Fitting a minibinder to a DUF5615 domain

The binder covers a surface of strands, loops and a helical stretch, where many basic side chains surround a few hydrophobic ones. The target is a DUF5615 domain-containing protein from Clostridia, and the binder is a helical protein of 82 residues. Nothing here has been made or tested: structures and binding effects alike are predictions.

Target: MNFVADESVDRDIVIAIRSSGHMVTYVAEMEPGITDEVVLNLANKLQAVLITSDKDFGEIVFRQGRVAAGVVLVRLMALSQETKARLVAGELNKHLDELRGAFSVITRNRLRIRKMR

Starting binder: MTDSEIAQELLDSFRKKYEEAKKISKEDLEIARDMFKELRKIADERMDYFPEKGTDEQYDKFEDVDWLAMDGLFDVEYELAQ

Modelled complex:
């Protein structure tokens, strides 16, 4: 599956998702100064699910329907990078068929899913 | 009563009021929106705190409040856009 991860997503999370066999375009590996608009346009061009750890950004993007393939919000505060990476990769792989067109939130306990519209 | 139980009771009260309000007026929908926003602010602050010092049960309660209030906000904002 194709993902776009914005700069708020920890690198270890991106590495774990890639190791699961997914394509991840990671904004932190791109030129400095990439705007949110460029990130959103890129996600749609690639038909990629947006991954972000910025809850306000993730919710606005979903509410406005800016990324057709869906949004994943990561809410894993106060956990080690290794634990976060394992949880995110595990939850994404477990629910892979449900992510398209949805707003999904990964917390310490579970993945929650709401469809667009 | 714990903070998470208080937050859940407030959420239940606001969701009941929201269901009644969506039958009534745009002004009541705006009130429900503001109430859900306040509940989310409370839940967000507690979730950020509890991974360090709270219990798993407290975290789970606030996570449920946060999700249900967010879900309610999406519904209210959809209705307001109609």
């Amino acid at each position: 599956m194709n993902f776009v991860a914005d700069e708020s997503v920890d690198r270890d999370i991106v590495i774990a998702i890639r190791s699961s066999g997914h394509m991840v375009t990671y904004v932190a590996e791109m030129e400095p100064g990439i705007t949110d608009e460029v990130v959103l346009n890129l996600a749609n061009k690639l038909q990629a699910v947006l991954i972000t750890s910025d809850k306000d950004f993730g919710e606005i993007v979903f509410r406005q329907g800016r990324v057709a393939a869906g949004v994943v919000l990561v809410r894993l505060m106060a956990l080690s990078q290794e634990t976060k990476a394992r949880l995110v990769a595990g939850e994404l792989n477990k629910h892979l068929d449900e992510l398209r067109g949805a707003f999904s939130v990964i917390t310490r306990n579970r993945l929650r899913i709401r469809k667009m519209r | 009563m714990t903070d998470s139980e208080i937050a859940q009771e407030l959420l239940d009260s606001f969701r009941k009021k929201y269901e009644e309000a969506k039958k009534i007026s745009k002004e009541d929908l705006e009130i429900a929106r503001d109430m859900f926003k306040e509940l989310r602010k409370i839940a967000d602050e507690r979730m950020d705190y509890f991974p360090e010092k709270g219990t798993d049960e407290q975290y789970d309660k606030f996570e449920d409040v946060d999700w249900l209030a967010m879900d309610g906000l999406f519904d209210v904002e959809y209705e307001l856009a109609q």

Each variant is an edit of the binder, compared with the parent, meaning the best design so far.

Is it true, as a colleague thinks, that W67Q binds more poorly than the parent? Yes, the prediction agrees. In helix 3, W67 lies against the target's V105, R112, I113 and R114, whereas glutamine touches only R112. The smaller, polar side chain probably cannot replace the broad indole ring.

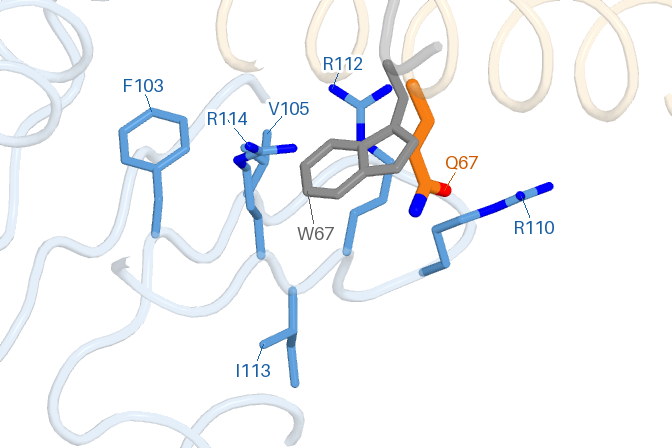
W67Q near target V105 and R112 to R114, with the old side chain gray, the new one orange and target residues blue. Here and below, any dashes link polar atoms that lie close in one sampled model; the description keeps to bonds found in a majority of the models.

Which is predicted to bind more strongly, E52R or the parent? Neither; they look equivalent. E52, in helix 2, has no lasting partner, and arginine only grazes the target's M77 and A78. The position seems too peripheral for its charge to matter.

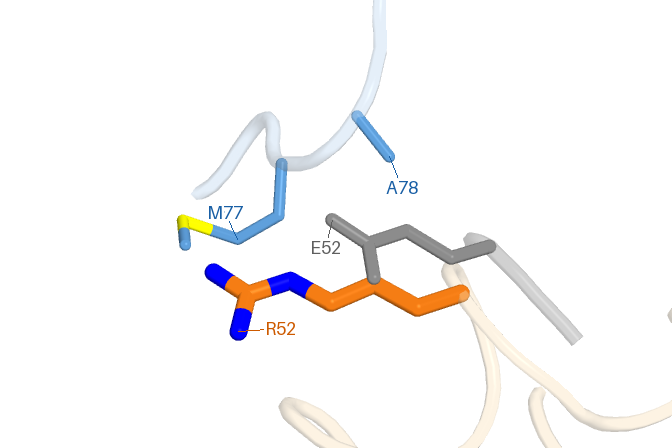
E52R with target M77 and A78.

How does predicted affinity respond to E63K? It falls. In helix 3, E63 rests on the target's T107 and forms salt bridges with R110 and R112. Lysine would plausibly repel those arginines, although the variant cannot be placed reliably enough to read its contacts.

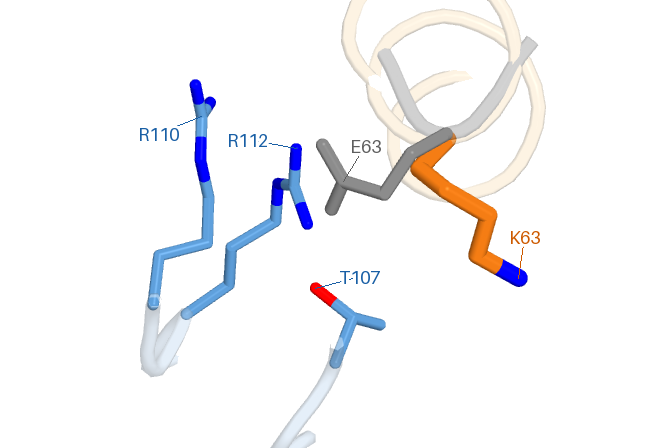
E63K with target T107, R110 and R112.

Is P51D predicted to be better, worse or a tie? Better, and it becomes the parent. In helix 2, proline leans on the target's A78. Aspartate instead makes a salt bridge and a backbone hydrogen bond with the target's R108, so the gain may come from pairing an acid with this basic loop.

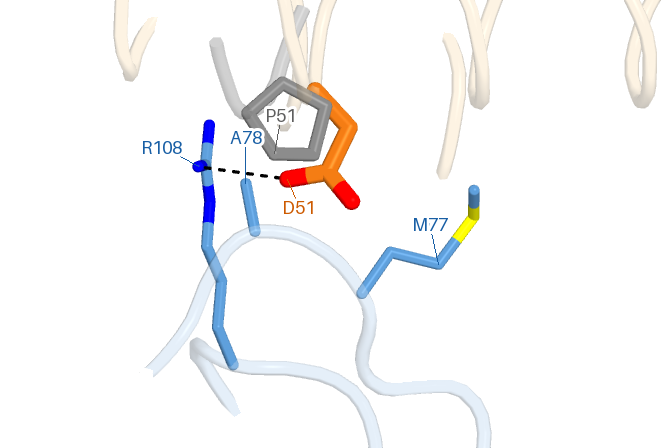
P51D with target M77, A78 and R108.

Should Y59D be avoided? Yes, predicted binding drops. The tyrosine in helix 3 packs against the target's R108, while aspartate finds no stable partner. Even beside an arginine, a short acid apparently cannot replace a ring that reaches it.

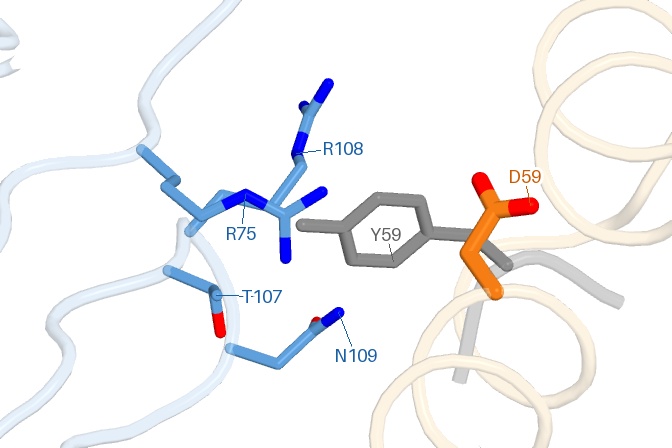
Y59D with target T107, R108 and N109.

Colleagues disagree about W67Q now that the parent carries D51: does it bind more poorly or more strongly? More poorly, the prediction says again. Glutamine keeps only the target's R112, giving up V105, I113 and R114, and binder D66 loses its salt bridge to target R75. The repeat strengthens the case for a large ring here.

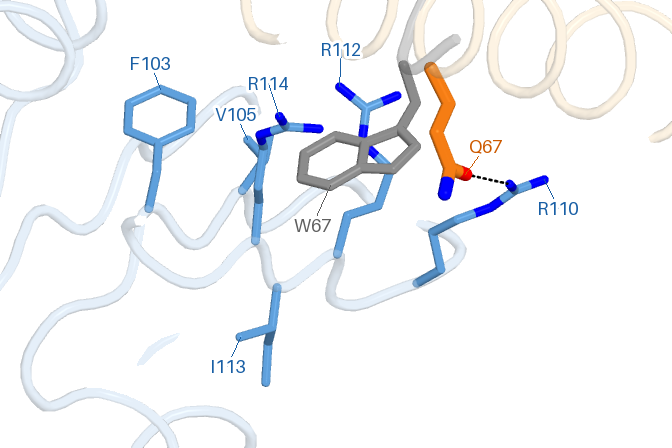
W67Q with target V105, R112, I113 and R114.

How does F74E rank against the parent? They look equivalent in predicted binding. In helix 3, F74 sits among the target's E59, F62, R63, F103 and R114. Glutamate keeps only the arginines but forms a salt bridge with R63, which may offset the lost aromatic packing.

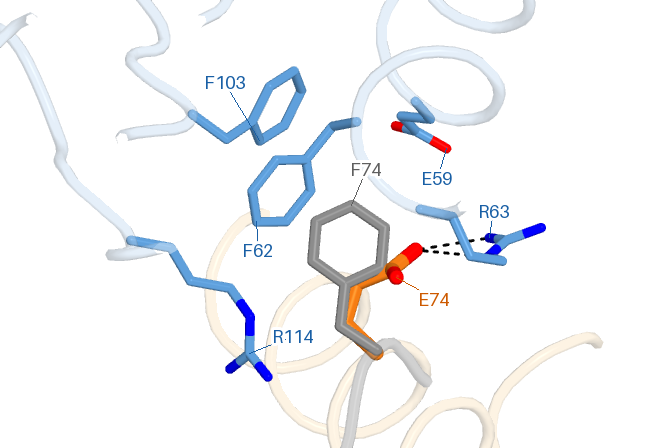
F74E with target E59, F62, R63, F103 and R114.

What does E63R do to predicted affinity? It falls sharply, and the binder adopts a different pose. The glutamate's contacts with target T107, R110 and R112 give way to an arginine bridging target E59 and touching F103 and R114. As with lysine, positive charge seems ill suited to the original site.

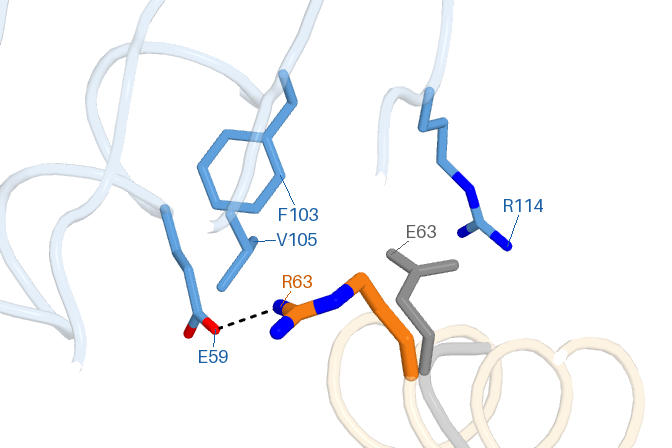
E63R, with the old binder laid onto the new pose, near target E59, F103 and R114.

Which prediction fits F50E: better, worse or tie? Worse. F50, in helix 2, merely brushes the target's R108, and glutamate holds no contact. So small a change at the interface does not explain the loss.

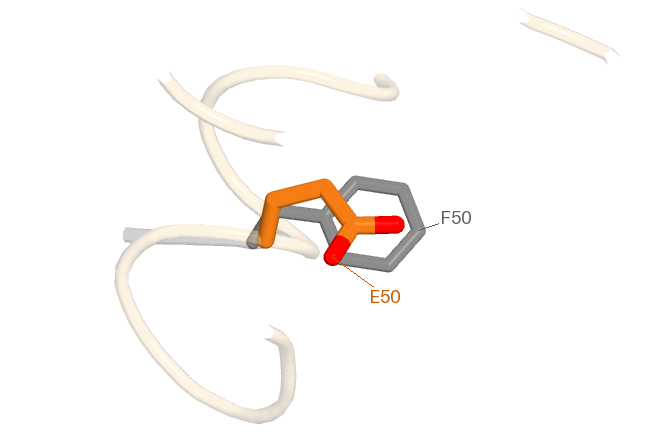
F50E, with no target residue close enough to draw.

Is D75W an edit to avoid? Yes, modelled binding drops. In helix 3, D75 forms salt bridges with the target's R114 and R117. Tryptophan engages neither, and binder D71 also loses its backbone hydrogen bond to R114. Charge appears more useful here than bulk.

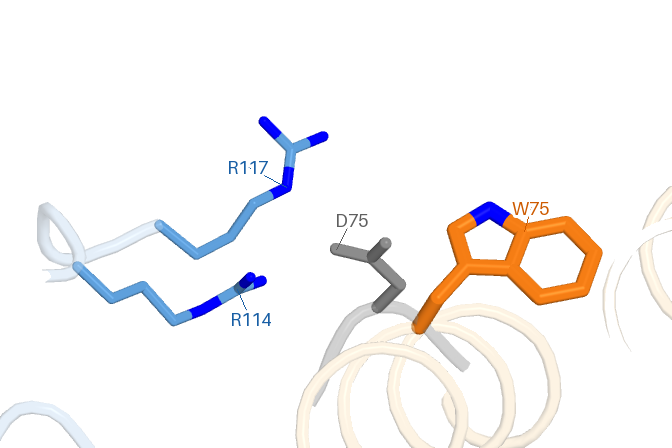
D75W with target R114 and R117.

A colleague thinks E63Q binds as well as the parent; is that so? No, it is predicted to bind more poorly. Glutamine still touches the target's T107 and adds a hydrogen bond to it, but the bridges to R110 and R112 disappear. Since glutamine nearly matches glutamate in shape, the negative charge itself probably matters.

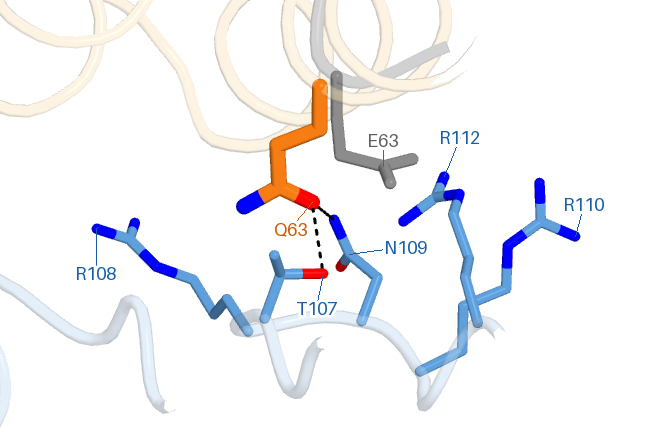
E63Q with target T107, R110 and R112.

Which ranks higher, the parent or a variant with both D66Y and E77D? The parent, by a wide predicted margin. Both edits lie in helix 3. Tyrosine swaps the salt bridge from D66 to target R75 for simple packing, while D77 keeps the glutamate's packing and bridge with target R63. That casts suspicion on D66Y, but neither edit is tried alone.

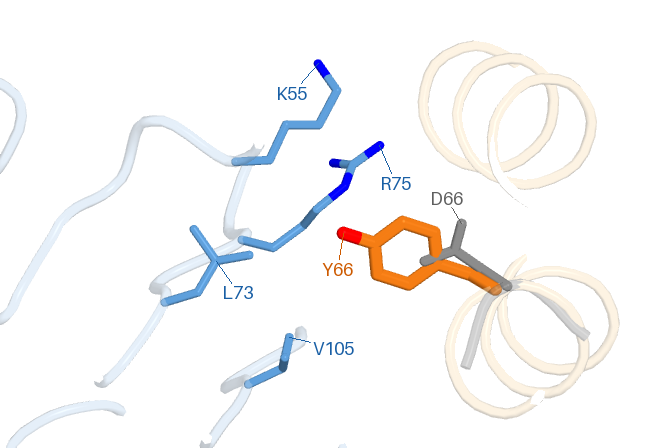
D66Y with target K55, L73, R75 and V105.

What change in predicted affinity follows F74W? It rises, and this variant becomes the parent. Tryptophan touches the same target residues as phenylalanine: E59, F62, R63, F103 and R114. The contacts alone do not explain the gain, though the larger ring may cover this patch more fully.

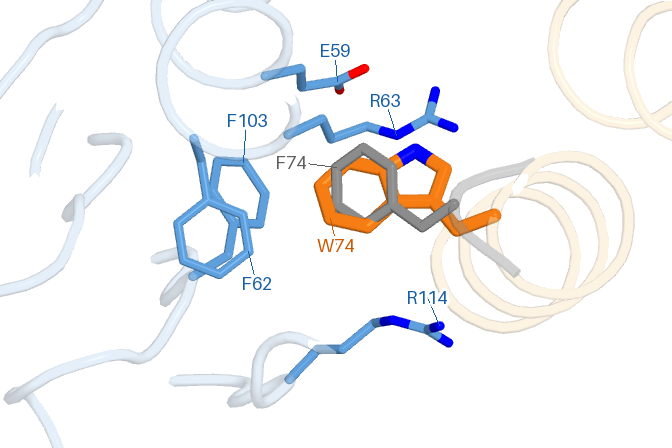
F74W with target E59, F62, R63, F103 and R114.

Does Y78E come out better, worse or tied? A predicted tie, so tyrosine stays. Near the end of helix 3, Y78 lies against the target's R117, whereas glutamate forms a salt bridge with R114. One arginine contact seems to pay for the other.

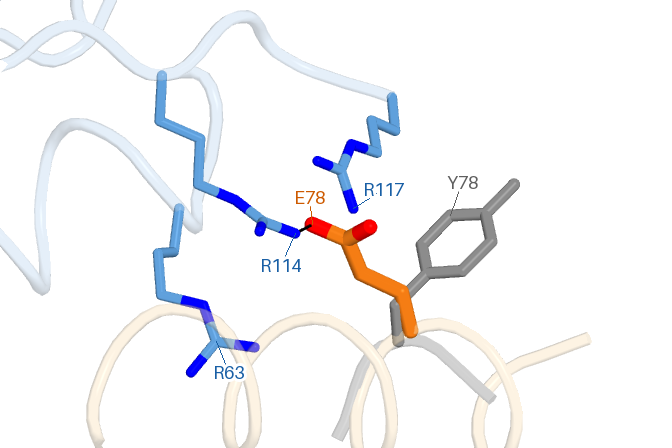
Y78E with target R63, R114 and R117.

Should A43L together with M47D be avoided? No, the pair boosts predicted binding and is carried forward. Both sit in helix 2, where neither alanine nor leucine at 43 holds a target contact. M47 packs against target R75 and T107, while D47 bridges R75 as binder D44 and D48 release it. Binder D60 gains a bridge to target R112 and D64 gains one to R110, which E63 lets go. This rearranged network may be the reason, but neither edit can be credited separately.

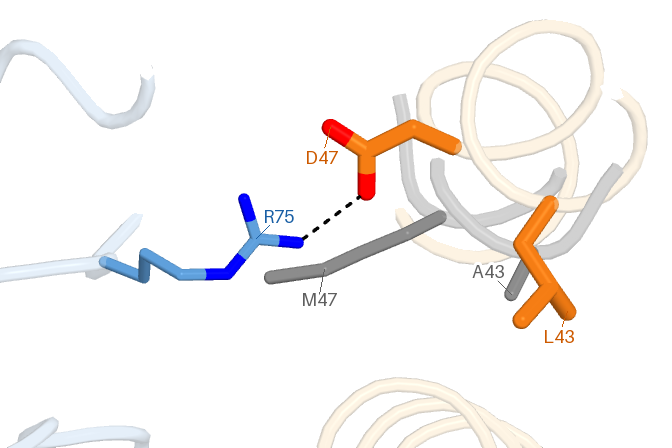
M47D and A43L, with the old binder laid onto the new pose, near target R75.

Is it true, as a colleague suspects, that F50Y binds about as well as the parent? No, it is predicted to bind far more poorly. Neither ring keeps a contact with the target, so the interface offers no explanation. As glutamate also loses here, phenylalanine may support the binder's own structure.

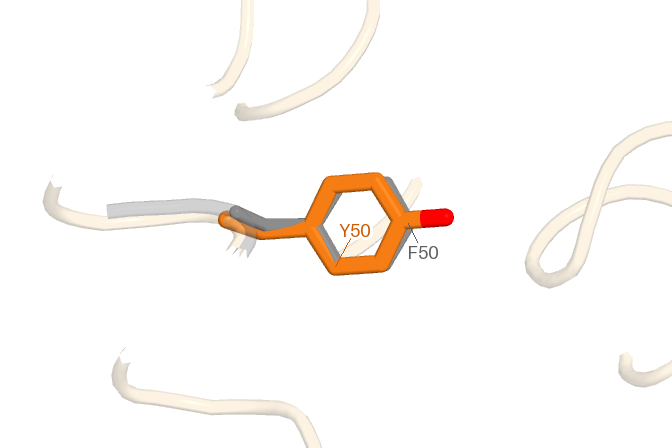
F50Y, with no target residue close enough to draw.

The best design carries A43L, M47D, P51D and F74W. It is predicted to bind far better than the start, with a confidently modelled interface.

Final binder: MTDSEIAQELLDSFRKKYEEAKKISKEDLEIARDMFKELRKILDERDDYFDEKGTDEQYDKFEDVDWLAMDGLWDVEYELAQ

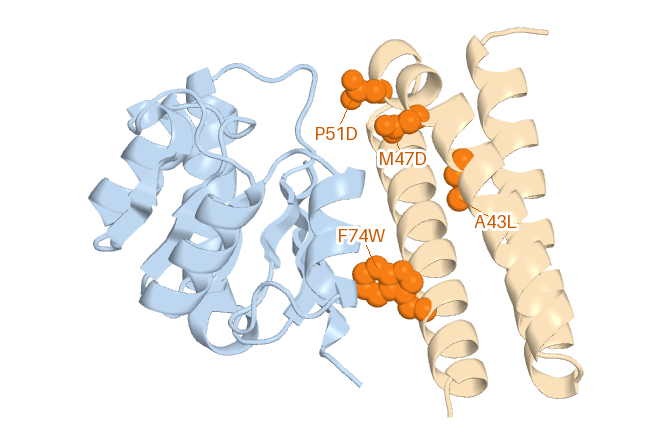
The final complex, with the target pale blue, the binder pale orange and side chains that differ from the start as orange spheres.

What, then, does this target want? The predictions favor aromatic side chains framed by acids, mostly along helix 3. Binder W67 covers target V105 and R112 to R114, W74 covers the patch around F62 and F103, and Y59 rests on T107 and R108.

Among the binder's acids, the predictions favor glutamate at 63, which finally pairs with target R75, and aspartate at 75, facing R114 and R117. D47 also meets target R75, D60 and D64 meet R110 and R112, and D66 meets K55. Aspartate is favored at 51, although in the final model it touches target M77 instead of R108.

The predictions argue against a basic or neutral replacement for E63, small polar residues at 59 or 67, tryptophan at 75, D66Y combined with E77D, and glutamate or tyrosine in place of F50. Adding acid is not enough in itself: it seems to help only where it reaches a basic partner without sacrificing valuable packing.